Biochemist: The target is a DUF3244 domain-containing protein from Bacteroidales: MSILSAITIQKKEESNPITLEGDLQAGSIRKGGNDVTAEVQGNVIVVQFHKDVGNLLVLLNNSMCDTVFQMTVNTSEQTQVYIPLSGLPSGMYTITFSNNFGTLNGNFEI

The starting binder is this nanobody, with both chains numbered sequentially: QVQLVESGGGLVRTGGSLRLSCAASGSISSDRLTKWYRQAPGLQREWIATIFNDGQKFYASSVEGRFTGSRENEETVYLYLNNLEPEDTAVYYCEVFDFETLEAYWGQGTQVTVSS

Folding the sequences together gives this model.
């Protein structure tokens, strides 16, 4: 197996970025540009916090708008979290991050 | 390795109560969470509860107020099912997720049957 083939397989299996829309900061004529990034990696979403955006409520909703997972994150204490996707049936989902200023959300498929 | 065993299911009448148990043994880190799911025949699996090690608990709106989770110790979590209805009939599963390894572990399920 060549190194190129292994890299290609890993890249396809390992990451699926989630496009996030919205803002988590006050006065944002200018978005902070990737203050939060998220991508699906196997049975988790890996979330990176590139700035302290306060306490965030994280919600995961299925296509019927049921909340299937919820947590609170203090981004002054954590720069990365894992959101478990294990056990969830295949389909379309929405992840939402919210604080006192606003929300970020994005859609992804399992 | 790791074993999860659900227990406590059974046949109860409408309005009855049960206590389900999820016992996880083996090499699982203390940074873990337990989730409860249920599945009725022919239906998609439904998430019903998450119990974090730090004491946070979250429930699906379909069971909130009737079901209560609690952690007995690192290995054992209970789910108290109160005011059961025929619609609660399902196989109930626990899942333990290990934040250090990113692995999820499942039990075999325990049947809950609620008669009218």
């Amino acid at each position: 197996m060549s190194i190129l083939s292994a890299i290609t397989i890993q890249k396809k299996e390992e990451s699926n970025p989630i496009t996030l829309e919205g803002d988590l900061q006050a006065g944002s004529i200018r978005k902070g540009g990737n203050d939060v990034t998220a991508e699906v990696q196997g049975n988790v979403i890996v979330v990176q916090f590139h700035k302290d955006v306060g306490n965030l409520l994280v919600l995961l909703n299925n296509s019927m708008c049921d909340t299937v997972f919820q947590m609170t994150v203090n981004t002054s204490e954590q720069t990365q979290v894992y959101i478990p996707l294990s056990g969830l049936p295949s389909g379309m989902y929405t992840i939402t991050f919210s604080n006192n200023f606003g929300t970020l959300n994005g859609n992804f498929e399992i | 390795q790791v074993q999860l065993v659900e227990s406590g299911g059974g046949l109860v009448r409408t309005g009855g109560s049960l206590r389900l148990s999820c016992a996880a043994s083996g090499s699982i880190s203390s940074d873990r969470l337990t989730k409860w799911y249920r599945q009725a025949p022919g239906l998609q699996r439904e998430w019903i509860a998450t119990i974090f090690n730090d004491g946070q608990k979250f429930y699906a709106s379909s069971v909130e107020g009737r079901f209560t989770g609690s952690r007995e110790n690192e290995e054992t979590v209970y789910l108290y099912l109160n005011n059961l209805e025929p619609e609660d009939t399902a196989v109930y599963y626990c899942e333990v997720f290990d934040f250090e390894t990113l692995e999820a572990y499942w039990g075999q399920g325990t049947q809950v049957t609620v008669s009218s």

Structural biologist: Every structure and every gain or loss in binding discussed here is computed, not measured.

Biochemist: Is the binder variant F97->L + F99->W + L102->F tighter or looser than the start?

Structural biologist: Much looser, by prediction. In the binder's CDR3, F97 rests on target V44 and P84, F99 on target P84, and L102 on target Y82. The variant has no reliable pose, so staying hydrophobic is apparently not enough. The start remains the template, our best design so far.

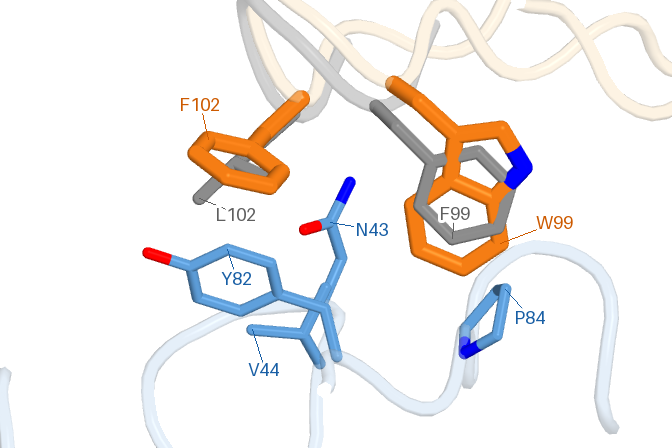
F99->W + L102->F overlaid on the template's pose, with old side chains gray, new ones orange, and target N43, V44, Y82 and P84 blue. Only one of the repeated predictions is pictured each time, with dashes for its possible hydrogen bonds; the text goes by what most predictions agree on, which may be fewer bonds.

Biochemist: What is the expected outcome of F97->R?

Structural biologist: Probably greatly diminished binding. Target V44 and P84 offer a nonpolar surface, which likely cannot repay the cost of stripping water from a charged arginine.

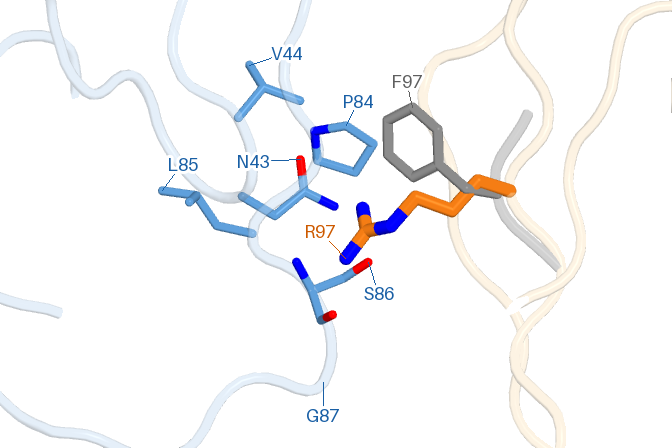
F97->R on the template's pose, near target V44, P84 and S86.

Biochemist: Would L33->N + F58->L + F97->Y strengthen the grip?

Structural biologist: No, the predicted grip weakens sharply. Binder L33 only grazes target F69 and P84, while binder F58 lies against target Q70. Added polarity near target P84 may hurt, but the edits cannot be separated.

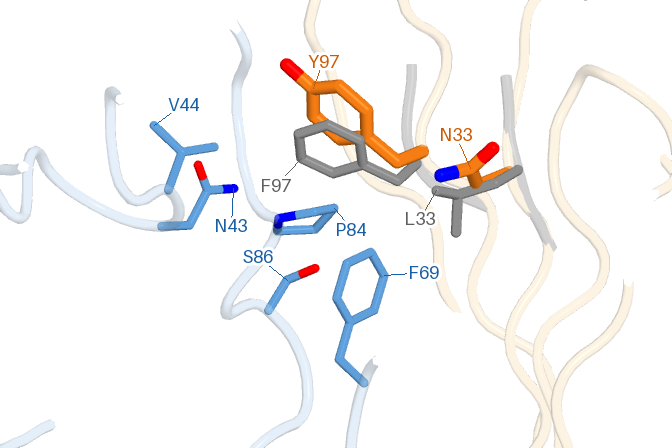
L33->N + F97->Y on the template's pose, near target V44, F69 and P84.

Biochemist: Is T50->V + F97->Y + A104->R tighter or looser?

Structural biologist: Far looser in the model. Binder T50 and A104 just brush target F69 and S86, respectively. Valine removes a hydroxyl, tyrosine adds one, and arginine brings bulk and charge. Any of these could be responsible.

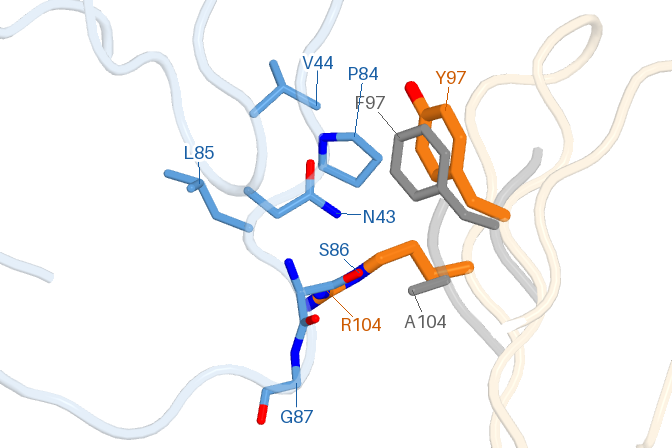
F97->Y + A104->R on the template's pose, near target V44, P84 and S86.

Biochemist: What should we expect from T50->H?

Structural biologist: Much poorer predicted binding. The threonine's faint contact with target F69 hardly explains that, though a histidine ring may simply not fit.

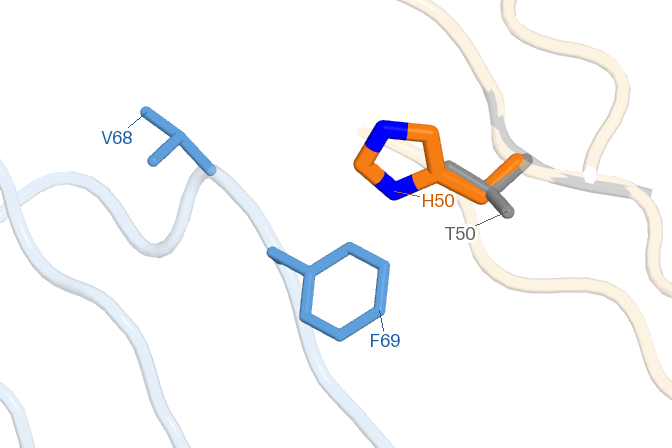
T50->H on the template's pose, near target V68 and F69.

Biochemist: Would F97->P strengthen the hold?

Structural biologist: No, the computed hold is far weaker. Proline removes the aromatic ring covering target V44 and P84, and its constrained backbone may also distort CDR3.

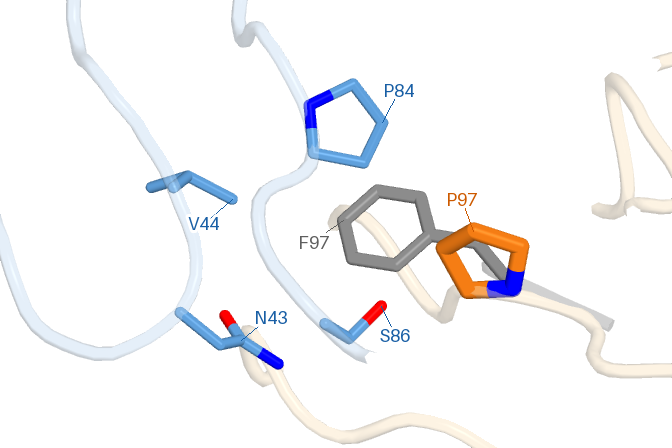
F97->P on the template's pose, near target V44 and P84.

Biochemist: Does F58->L + F97->R + L102->I bind more tightly or more loosely?

Structural biologist: Far more loosely, by prediction. F97->R already does comparable damage alone, so we learn little about the binder's leucine near target Q70 or its isoleucine near target Y82.

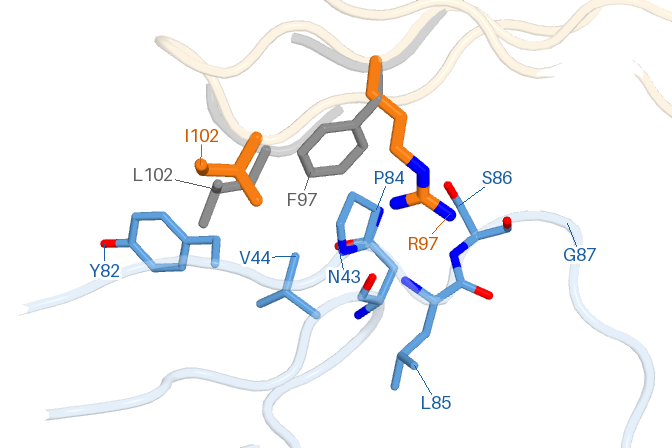
F97->R + L102->I on the template's pose, near target V44, Y82 and P84.

Biochemist: What is the expected result of F58->M + F97->L + F99->L?

Structural biologist: Probably a large loss of binding. The binder gives up rings that lie against target Q70, V44 and P84. Aliphatic replacements may cover those surfaces less well, though no single edit can be blamed.

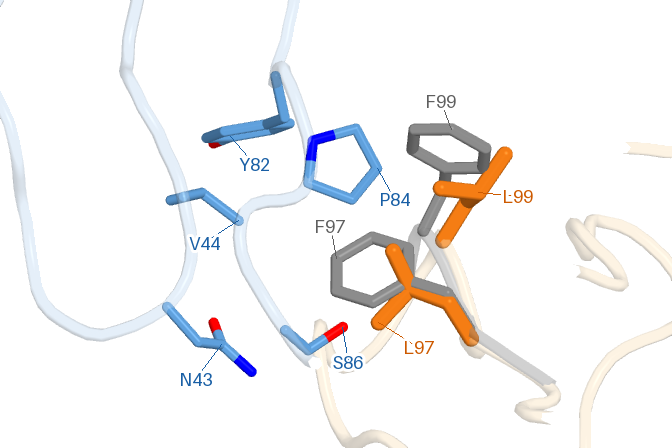
F97->L + F99->L on the template's pose, near target V44, Y82 and P84.

Biochemist: Would T50->K + F58->W + L102->F firm up the grip?

Structural biologist: No, the modelled grip is much weaker, even with binder F97 intact. All three side chains grow, so crowding near target F69, Q70 or Y82 is plausible.

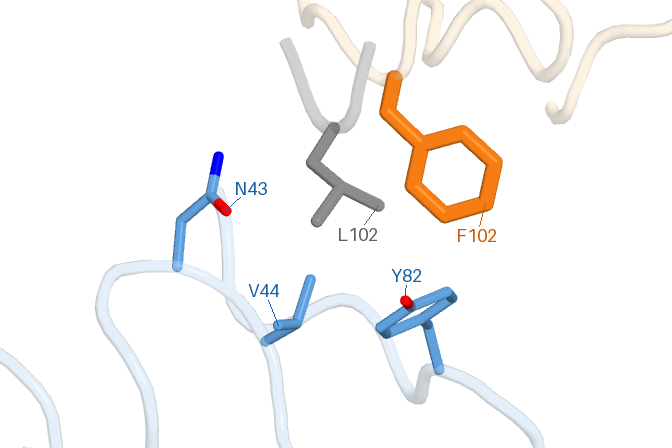
L102->F on the template's pose, near target N43, V44 and Y82.

Biochemist: Is L33->Y + F99->Q + L102->R tighter or looser?

Structural biologist: It is predicted to be far looser. Polar side chains replace the hydrophobic ones on target P84 and Y82, and a bulky tyrosine arrives near target F69. Together they may spoil the nonpolar fit. The template is still the start.

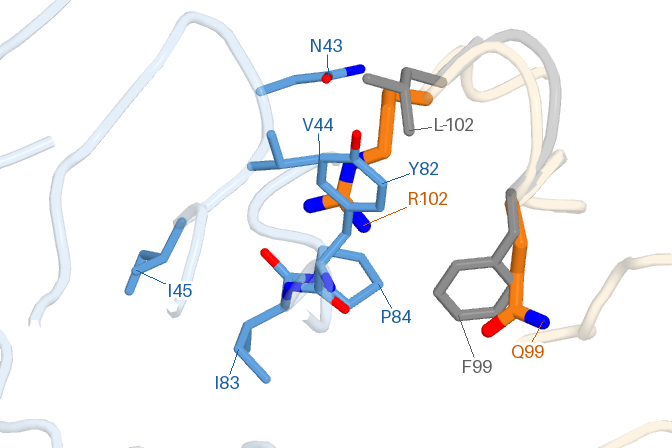
F99->Q + L102->R on the template's pose, near target N43, Y82 and P84.

Biochemist: What is the expected outcome of K35->Q?

Structural biologist: Probably improved binding, so this becomes the template. The binder's lysine hydrogen-bonds to the backbone of target S86, whereas glutamine leans on target F69 in a shifted pose. Binder W47 also reaches target F69, and binder Q56 gains a hydrogen bond to target T72.

Those gains seem to outweigh the costs: binder Y37 loses its bond to the backbone of target S86, binder E95 its packing on that serine, and binder F99 its packing on target P84.

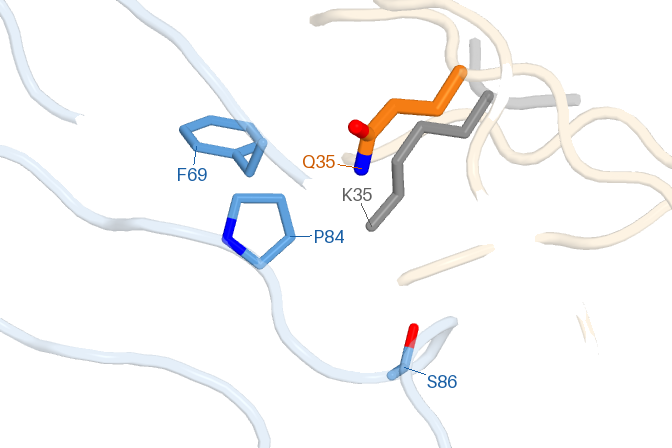
K35->Q with target F69, P84 and S86.

Biochemist: Would F52->Y strengthen this template's grip?

Structural biologist: No, it greatly weakens the predicted grip. Binder F52, in CDR2, sits against target M71. Tyrosine adds only a hydroxyl, which may lack room or a polar partner there.

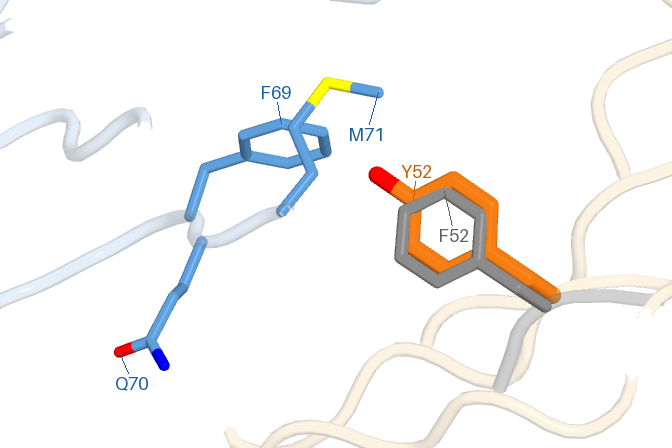
F52->Y with target F69, Q70 and M71.

Biochemist: Is Q56->K tighter or looser than the template?

Structural biologist: Much looser by prediction, with no dependable pose. Binder Q56 hydrogen-bonds to target T72, and the longer, charged lysine probably cannot reproduce that bond in this arrangement.

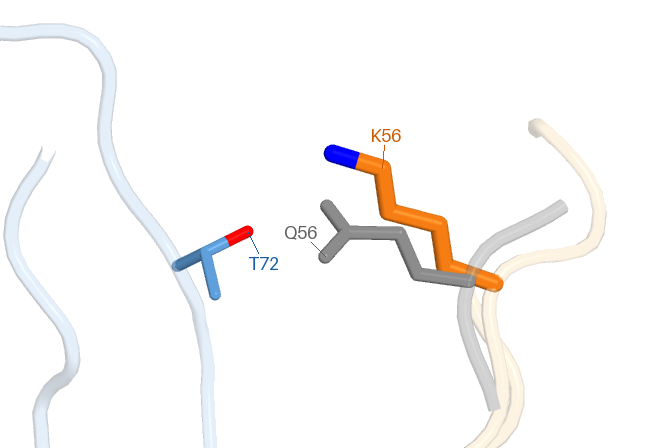
Q56->K on the template's pose, near target T72.

Biochemist: What is expected of L33->I + Q56->K + F58->L?

Structural biologist: Probably far weaker binding. Here binder L33 contacts target P84, and binder F58 contacts target Q70 and M71. Reshaping them does not rescue Q56->K, which could account for the loss by itself.

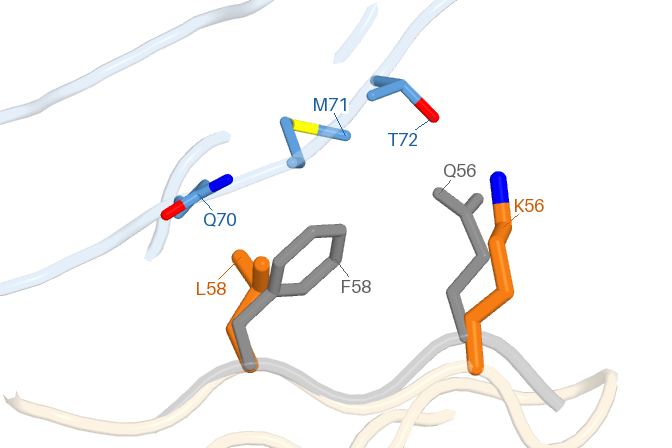
Q56->K + F58->L on the template's pose, near target Q70, M71 and T72.

Biochemist: Would Q35->K + D54->N + F97->Y strengthen the hold?

Structural biologist: No, the computed hold falls steeply. The binder loses the glutamine lying on target F69 and alters the ring on target V44 and P84. Binder D54 has no consistent contact, so the structure says little about its share.

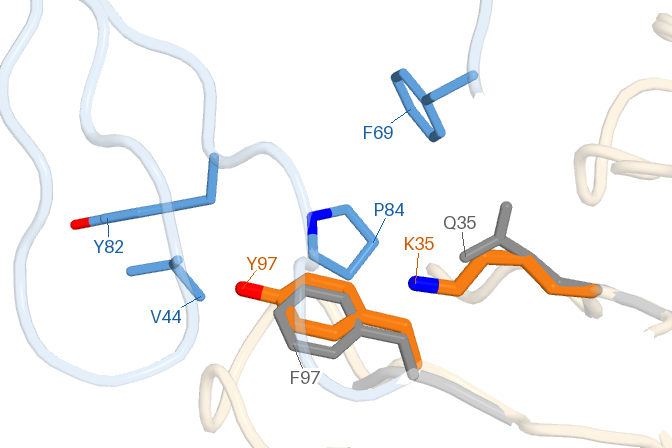
Q35->K + F97->Y on the template's pose, near target V44, F69 and P84.

Biochemist: Is F97->Y alone tighter or looser?

Structural biologist: Far looser in the model. Even with the ring retained, the patch at target V44 and P84 seems unable to accommodate a hydroxyl. That may also explain the other variants carrying this edit.

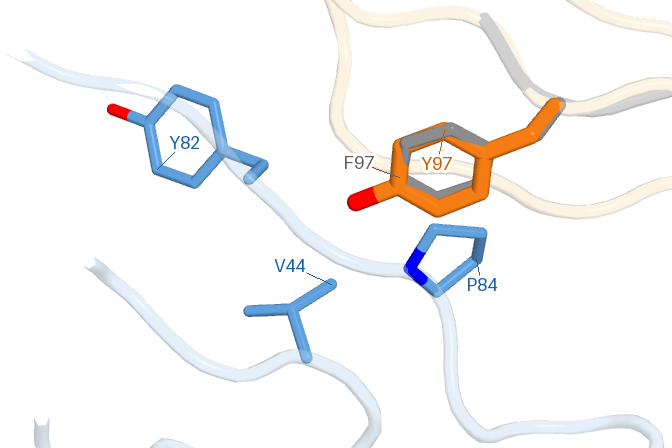
F97->Y on the template's pose, near target V44, Y82 and P84.

Biochemist: What outcome is expected for A104->K?

Structural biologist: Sharply diminished predicted binding. The alanine's marginal contact with target S86 offers little explanation. A long, charged side chain might intrude on the target's L85 to G87 loop.

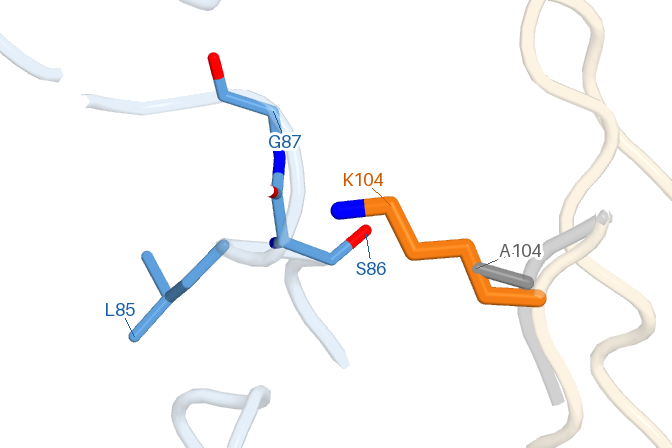
A104->K on the template's pose, near target L85, S86 and G87.

Biochemist: Would Q35->K + Q56->K + F58->L strengthen the grip?

Structural biologist: Yes, it strengthens predicted binding and becomes the template. The pose shifts, and binder K35 and Y37 regain their hydrogen bonds to the backbone of target S86. Binder position 56 trades its bond to target T72 for packing on target Q70, while position 58 moves from target Q70 and M71 to T67 and F69.

Binder L33 also settles onto target F69, and binder Y37 onto target L88. In exchange, binder W47 leaves target T67 and F69, and binder F52 leaves target M71. Since Q56->K hurts on its own, the lysine appears to need binder K35, perhaps together with L58.

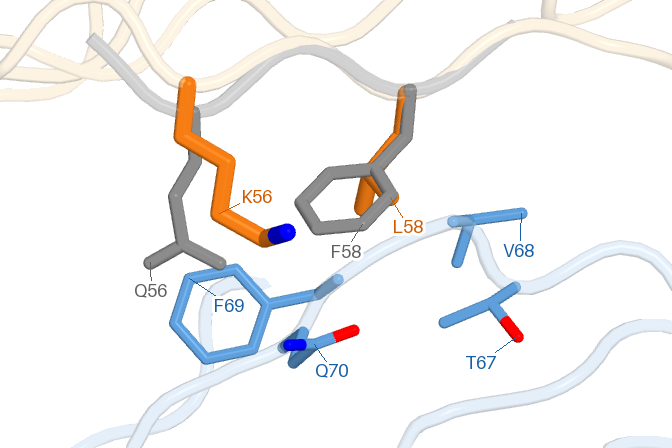
Q56->K + F58->L, with the old binder overlaid on the new pose, near target T67, V68, F69 and Q70.

Biochemist: Is L58->S + F97->K + F99->M tighter or looser?

Structural biologist: Much looser by prediction, so the template stays. Serine is probably too small and polar to replace leucine on target T67 and F69. The binder also puts a charge beside target V44 and P84 and loses a ring on target F69 and P84, so the cause may be shared.

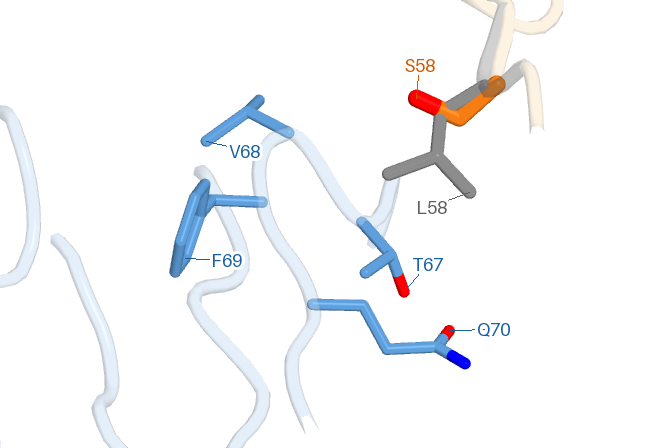
L58->S on the template's pose, near target T67, V68, F69 and Q70.

Biochemist: Which design is best overall?

Structural biologist: The start with Q56->K + F58->L, since binder position 35 is lysine again. It is predicted to bind far better than the start, with a confidently modelled interface. Its sequence is: QVQLVESGGGLVRTGGSLRLSCAASGSISSDRLTKWYRQAPGLQREWIATIFNDGKKLYASSVEGRFTGSRENEETVYLYLNNLEPEDTAVYYCEVFDFETLEAYWGQGTQVTVSS

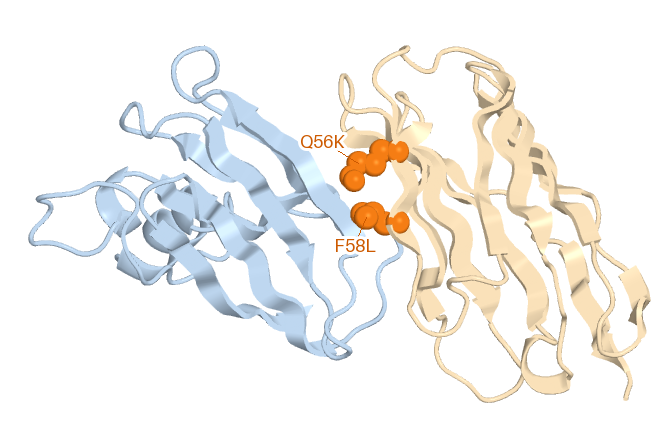
The final complex, with the target pale blue, the binder pale orange, and the side chains from Q56->K + F58->L as orange spheres.

Biochemist: So what does this target want from a binder?

Structural biologist: The predictions favor nonpolar cover for target V44 and P84, above all from phenylalanine at binder position 97. Nearby, binder F99 spans target F69 and P84, and binder L102 rests on target Y82 while its backbone bonds to target N43.

The target's S86 to S90 loop takes hydrogen-bonding partners. Binder K35, Y37 and E95 bond to target S86, binder R45 to the backbone of target G87, and binder Q44 to that of target S90. Binder W47 and W106 add aromatic packing on target L88 and G87, respectively.

Along target T67 to Q70, the models favor binder K56 and L58 together, in the presence of K35. Binder L33 and F52 supply hydrophobic contact with target F69, the small binder T50 bonds to the backbone of target V68, and binder S61 bonds to target D66.

On the binder, the predictions argue against arginine, proline or tyrosine at 97, tyrosine at 52, histidine at 50 and lysine at 104, each damaging alone. The case for binder L33, F99 and L102 is less direct, as they change only in combinations. Binder positions 35, 56 and 58 are best judged as a group, because their partners change with the pose.